# Nanobody variants against a bacterial plasmid maintenance system killer protein

The target is a bacterial plasmid maintenance system killer protein.

Target sequence: MILSFKDKETESFYHSGKSKVFPQEIQKRALLKLDALSYATNTKDLKAPPSNHLEKLSGNLQGFYNILINAKYRIIFKFDTNAYEVSILDYH

Starting nanobody, numbered sequentially along the chain: EVQLVESGGGVVQPGRSLRLSCAASGFDLSDSGMHWVRQAPGKGLEWIGNIYSDGSTDYNPSLKSLVTISRDDSTNTLYLQMNSLRAEDTAIYYCAKAAYYADNNKIISALAYWGKGTLVTVSS

Co-folded model of the target and the binder:
Amino acid sequence: MILSFKDKETESFYHSGKSKVFPQEIQKRALLKLDALSYATNTKDLKAPPSNHLEKLSGNLQGFYNILINAKYRIIFKFDTNAYEVSILDYH
Amino acid sequence: EVQLVESGGGVVQPGRSLRLSCAASGFDLSDSGMHWVRQAPGKGLEWIGNIYSDGSTDYNPSLKSLVTISRDDSTNTLYLQMNSLRAEDTAIYYCAKAAYYADNNKIISALAYWGKGTLVTVSS
């Protein structure tokens, strides 16, 4: 399950299936990745597919993981048994 | 504390192969992506490639046919295999770990943790 979101845009997008902020070309894949995150019971479930490039973050994002949506967009989240503080961010 | 120690450098003849090691401590390689970077004498930094926590890799396109990044999770050690070495491959080789920072609705990263490097000299 996803217990919480870090920002309202990501939360609204997940519940409605659409966003005016995120590029249209990523939205279908982003929803598929968010669904996969909602069903995960362990972070190891997210190591597949390899295109996720699951990684534990550090620095100011210590405690977060990320998975790729594409070259520019990532889903970041914390995880204990469920995902929480979930957000879609642009990556530089 | 994160620590990275490279080893395996030295003098090697052109055409030979060399494997570099990077011993990591303070974190698990299986949880983090890692990078290899080199700096030739008098030149800027050149990114070689990275390995993600799931074991998949990305390489600098100009080096892709010459290098392979791998790791051993049981020893927490990262490797760089280099083949068909040339004089232009003479450099200090570093392993590095990124730190990530949220800036508004963006993520930025920097290679914040570096080893001291290991020197590879390709000379006849």

Every structure here is computed, and each change in binding reflects how a prediction model rates the variant's interface, with nothing measured.

## CDR3 and the target surface from E55 to Y91

The first mutant, I107F in the binder's CDR3, is predicted to weaken binding relative to the starting design, our initial incumbent. I107 rests against target L61, R74, L89 and Y91, while its backbone hydrogen-bonds to the backbone of target D90 and H92. With phenylalanine there, the nanobody can no longer be placed reliably, perhaps because a rigid ring fits poorly where a smaller, branched chain sat.

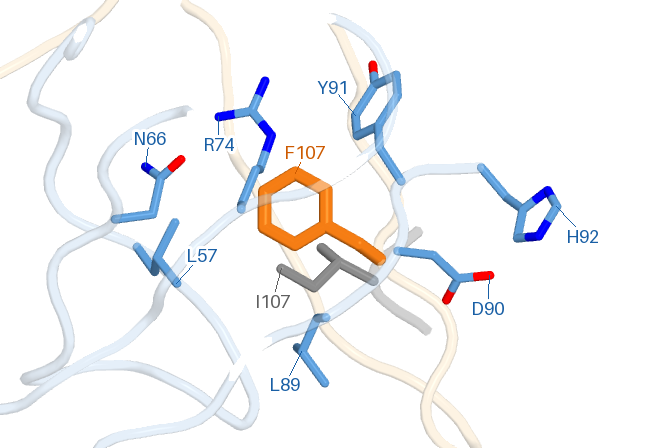
I107F, with the old side chain in gray, the new one in orange and target residues, including R74, L89 and Y91, in blue. Throughout, dashed lines are the polar contacts of just the one model drawn; a bond that most other predictions lack is treated as absent in the text.

Y100W, also in CDR3, performs about as well as the incumbent in silico and is not kept. The tyrosine hydrogen-bonds to target E55 and lies against L57, L61 and Y91. Tryptophan preserves these contacts and reaches target R74, although the backbone bond to L61 disappears and binder I107 loses touch with R74. Another large aromatic with a hydrogen-bond donor can apparently do much the same job.

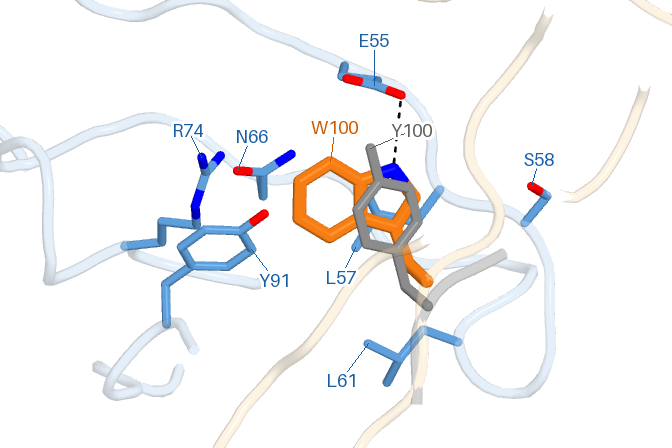
Y100W among target E55, L57, L61, R74 and Y91.

The CDR3 replacement A98G underperforms in silico. A98 makes a backbone hydrogen bond to target S58, which glycine could make in principle, yet the mutant has no dependable binding mode. Removing the methyl group may leave the base of the loop too flexible.

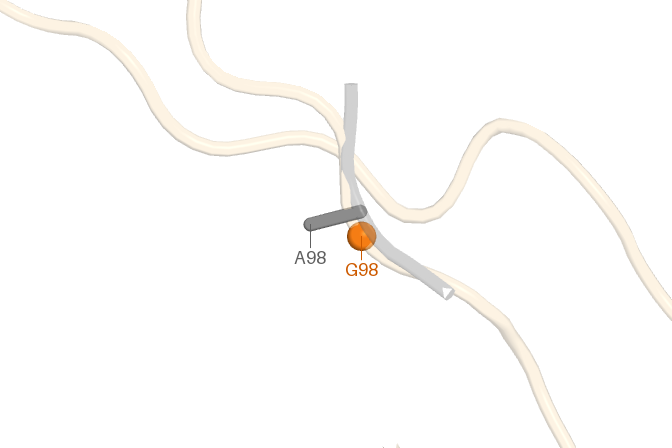
A98G, with no target residue near enough to be drawn.

With Y100I, binding is predicted to weaken. Isoleucine is hydrophobic, but it has neither the hydroxyl for bonding to target E55 nor the broad ring that spans L57, L61 and Y91. That explanation is an inference, since the mutant complex is too uncertain to read.

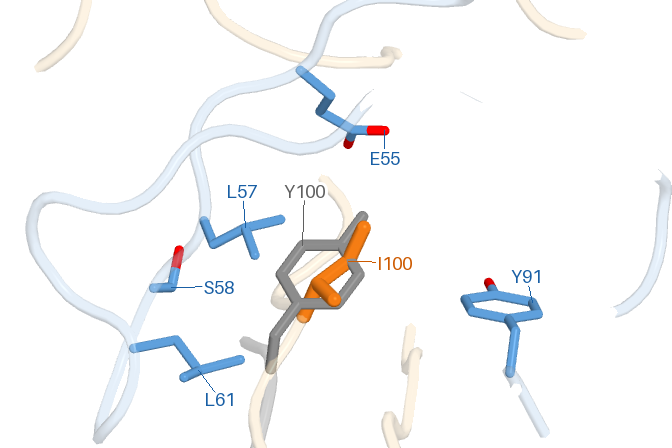
Y100I beside target E55, L57, L61 and Y91.

## CDR2 near target H53, alongside the CDR3 contacts

In CDR2, Y52F underperforms the incumbent in silico. Y52 leans on target H53, and phenylalanine retains the ring for that contact, but no trustworthy pose emerges. The deleted hydroxyl has no modelled hydrogen bond to the target, so the contacts do not explain the loss.

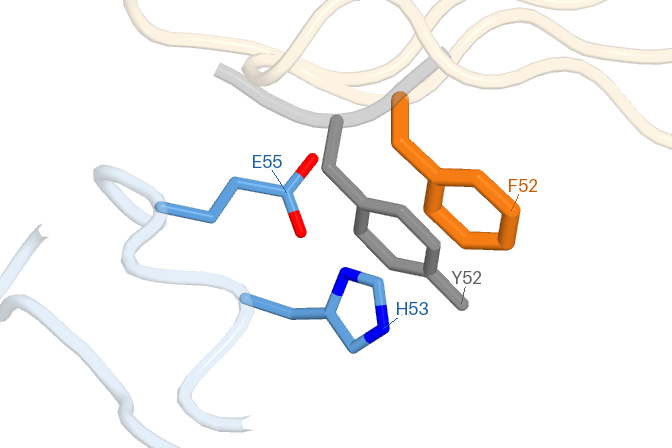
Y52F next to target H53 and E55.

Further along CDR2, D54V is predicted to weaken binding. The aspartate only grazes target K47, P50, H53 and L54, and the valine mutant cannot be positioned with confidence. An acid may suit the nearby lysine and histidine better than a nonpolar branch does, even without close contact.

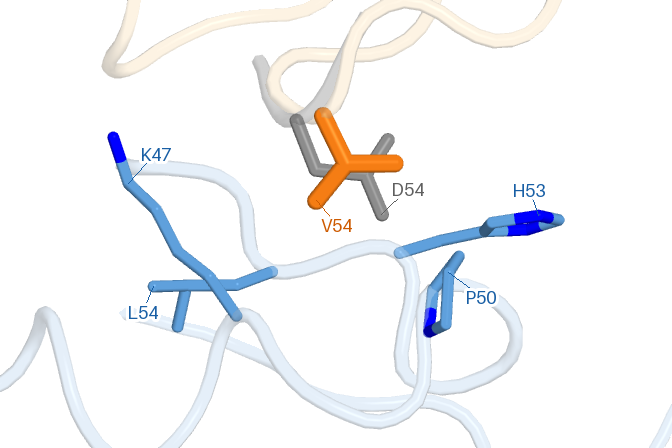
D54V near target K47, P50, H53 and L54.

Back in CDR3, Y100V underperforms in silico and leaves the complex poorly defined. Valine is smaller still than isoleucine, so it probably covers little of the hydrophobic patch at target L57 and L61. Its side chain also offers target E55 no hydrogen bond.

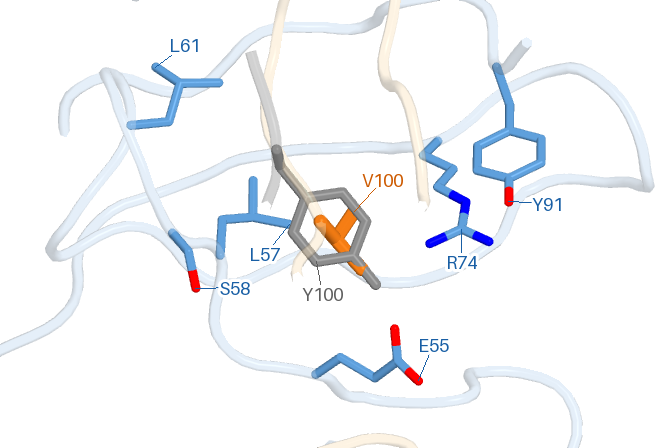
Y100V with target E55, L57, L61, R74 and Y91.

The I107Q replacement is predicted to weaken binding. It puts an amide where isoleucine meets target L61, L89 and Y91, and the model settles on no convincing arrangement. A polar group is costly to strip of water, and this largely hydrophobic site probably gives little in return.

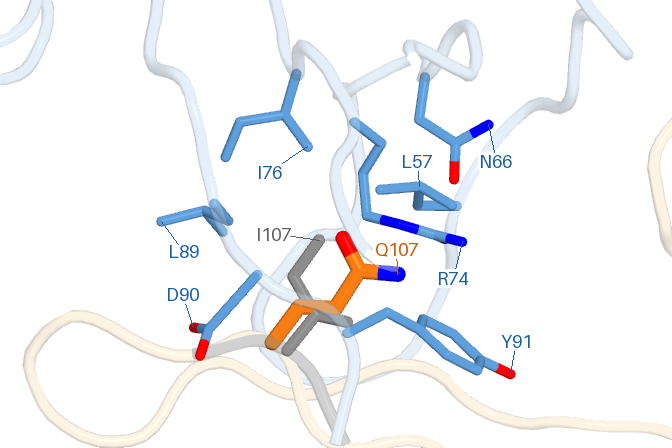
I107Q among target R74, I76, L89 and Y91.

S53N, in CDR2, underperforms in silico. Serine's small hydroxyl hydrogen-bonds to the backbone of target L54, which calls for a close approach. Asparagine may be too long to reproduce that geometry, though its own contacts cannot be assigned reliably.

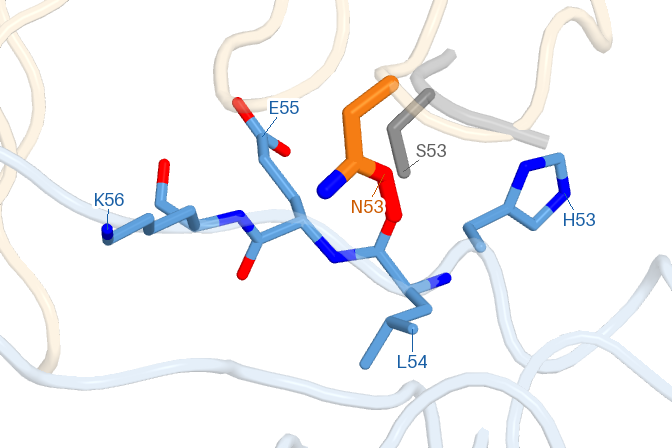
S53N alongside target H53, L54, E55 and K56.

## CDR3 and CDR1 at the E55 loop and the target's C-terminus

For the CDR3 mutant Y100N, the prediction is weaker binding. Asparagine could donate a hydrogen bond, as tyrosine does to target E55, but it is shorter and has little hydrophobic surface, and no clear pose results. With isoleucine and valine also falling short and tryptophan holding level, the position seems to need the reach and breadth of a large aromatic.

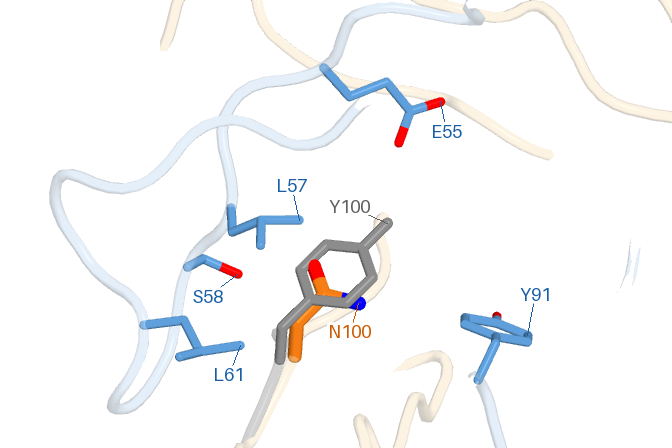
Y100N near target E55, L57, S58, L61 and Y91.

A98H underperforms the incumbent in silico. Alanine's bond to target S58 comes from its backbone, so a larger side chain adds nothing obvious to it, and the histidine mutant's placement is uncertain. Taken with the glycine result, this suggests that a methyl group supports the base of CDR3 without crowding it.

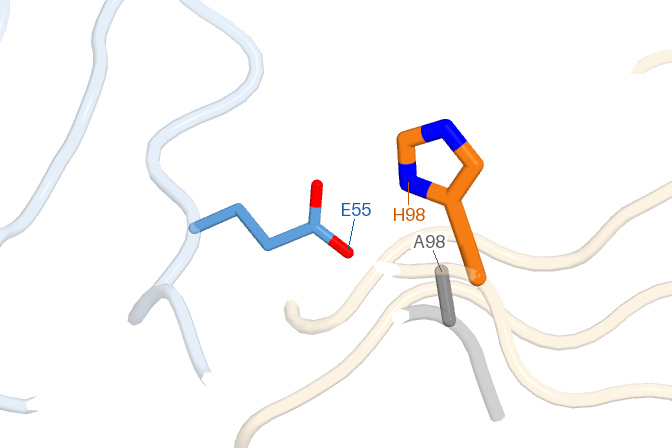
A98H with target E55.

I107L outperforms the starting design in silico and becomes the incumbent. Leucine keeps the contacts with target R74, L89 and Y91 and the backbone bonds to D90 and H92, while exchanging target L61 for I76. Moving the branch one carbon outward plausibly gives a better fit with the same aliphatic chemistry. Elsewhere, binder D54 now meets target P50 and hydrogen-bonds to H53, while binder A98 loses its bond to target S58 and binder Y100 parts from target Y91, so the gain may not be purely local.

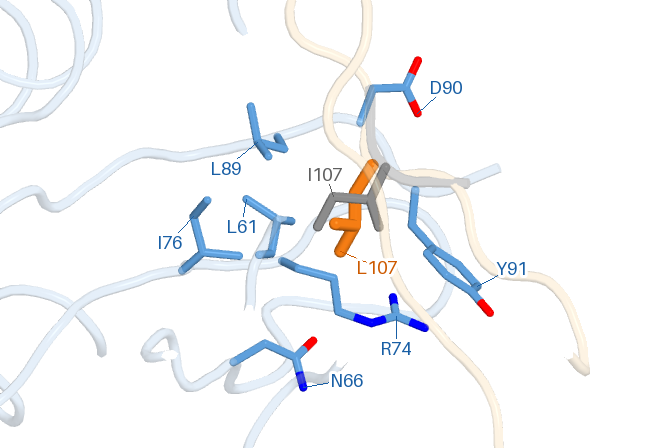
I107L among target L61, R74, I76, L89 and Y91.

Added to I107L, the CDR1 replacement G33N is predicted to strengthen binding greatly, and it is carried forward. Glycine hardly reaches target E55, whereas asparagine lies against it, perhaps filling a gap with a suitably polar group and steadying the loop. The contacts explain the size of the gain only partly. Hydrogen bonds from binder D54 to target H53 and from binder K97 to target S58 are lost, and binder framework residue R71 comes close to the similarly charged target K47.

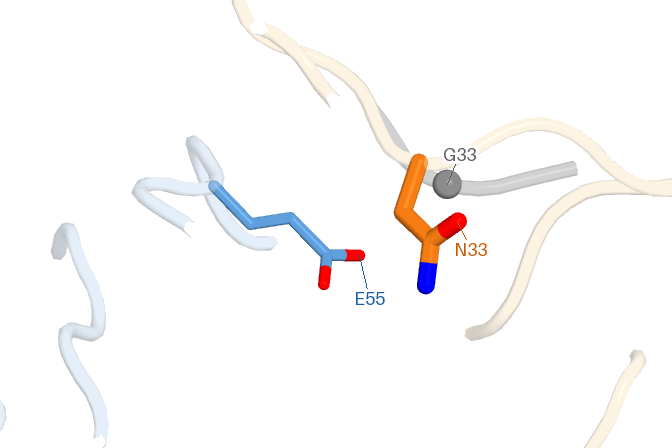
G33N beside target E55.

Against this double mutant, Y113L at the end of CDR3 underperforms by a wide margin in silico. The tyrosine rests on target S58 and hydrogen-bonds to the backbone of G59. Leucine yields no reliable complex, probably because it lacks both the ring and the hydroxyl that engage this stretch of loop.

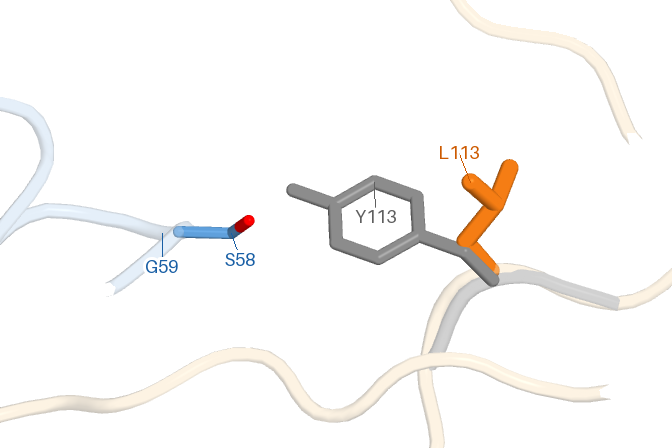
Y113L next to target S58 and G59.

L107W is predicted to weaken binding. Tryptophan maintains the backbone pairing with target D90 and H92 and even adds a hydrogen bond to the backbone of target K72. However, the contact with target I76 goes, as does the bond from binder S109 to target Y91. Like the earlier phenylalanine result, this suggests that a compact aliphatic shape matters more here than extra bulk.

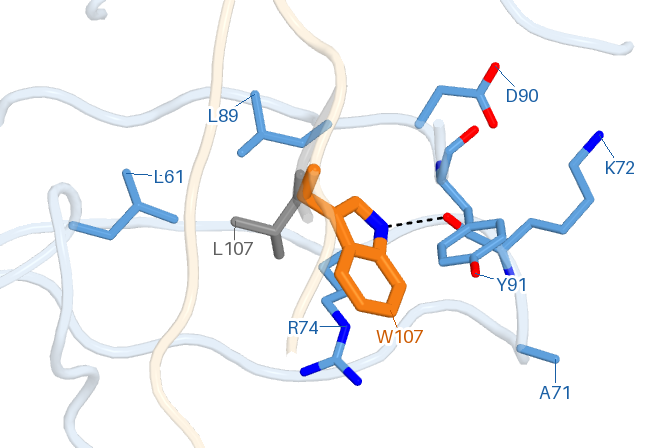
L107W with target K72, R74, L89, D90 and Y91.

## CDR2 and target K47, P50 and H53

On the incumbent carrying G33N and I107L, Y52F leaves predicted binding about unchanged, and tyrosine stays. Either ring sits against target H53, so the hydroxyl looks dispensable here. The same replacement hurt the starting design, and the improved interface may simply tolerate it better.

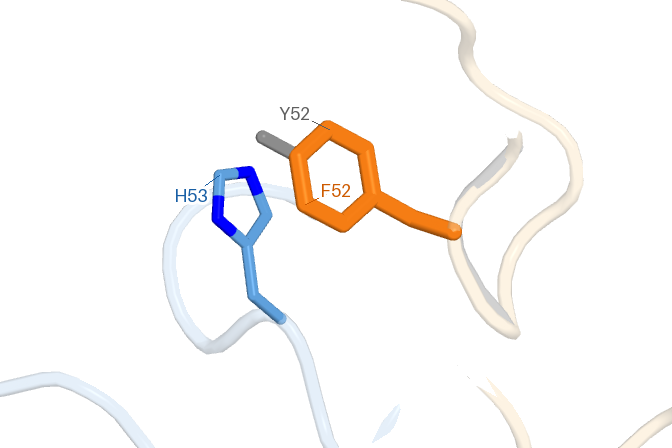
Y52F against target H53.

D54K is predicted to weaken binding sharply. Lysine touches target P50 just as aspartate does, and binder R71 is no longer close to target K47, so the contacts alone do not account for the drop. Charge is a likely cause, since the replacement turns an acid into a base in the neighborhood of target K47.

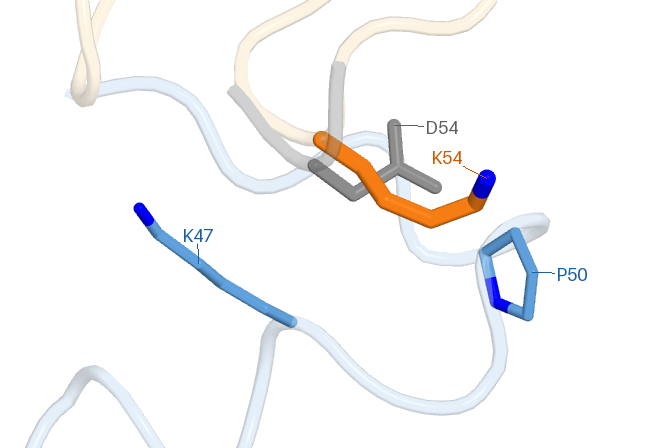
D54K near target K47 and P50.

D54E outperforms the incumbent in silico and is kept. Glutamate retains the contact with target P50 and also reaches H53, lying against it and forming a hydrogen bond. The extra methylene seems to bring the carboxylate within range while preserving the negative charge that valine and lysine remove.

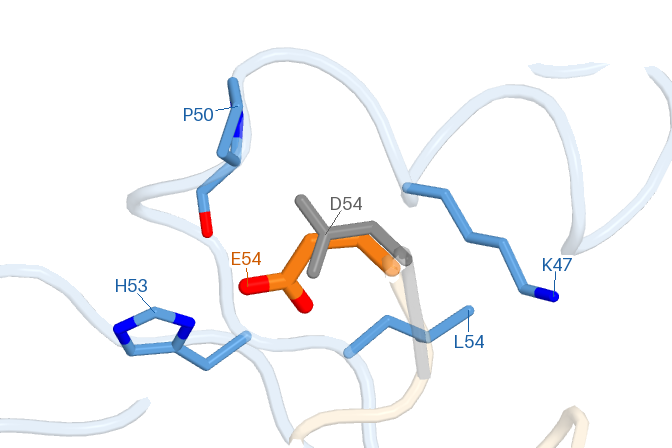
D54E with target K47, P50, H53 and L54.

## The whole interface

The best design overall combines G33N, D54E and I107L, and it far outperforms the starting nanobody in silico.

Final sequence: EVQLVESGGGVVQPGRSLRLSCAASGFDLSDSNMHWVRQAPGKGLEWIGNIYSEGSTDYNPSLKSLVTISRDDSTNTLYLQMNSLRAEDTAIYYCAKAAYYADNNKLISALAYWGKGTLVTVSS

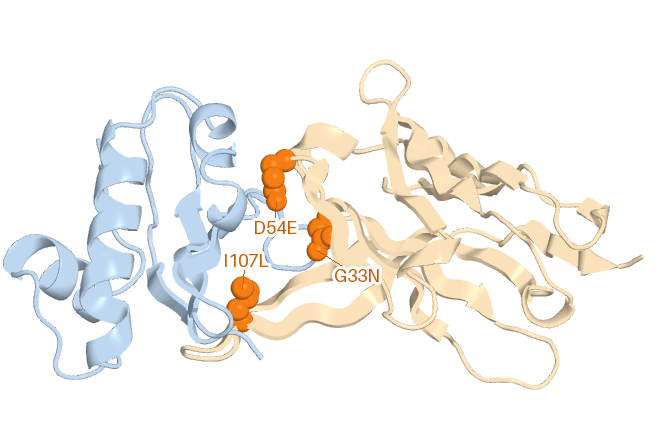
The final complex, with the target in pale blue, the binder in pale orange and the side chains that differ from the start as orange spheres.

The predictions favor a binder whose CDR3 pairs its backbone with the target's S58 to L61 loop and with D90 and H92 at the C-terminus. Binder position 100 does best with a large aromatic that can hydrogen-bond to target E55, either tyrosine or tryptophan. Position 107 prefers leucine against target I76, L89 and Y91. Tyrosine at 113 and alanine at 98 are both worth keeping.

In the other binder loops, the predictions favor asparagine over glycine at 33, facing target E55, and glutamate at 54, reaching target P50 and H53. Serine suits 53, close to the target backbone, and tyrosine is the safer ring at 52 because phenylalanine matches it only in the improved background. The choices to avoid are smaller nonaromatic residues at 100, aromatic rings or glutamine at 107, leucine at 113, glycine or histidine at 98, asparagine at 53, and valine or especially lysine at 54.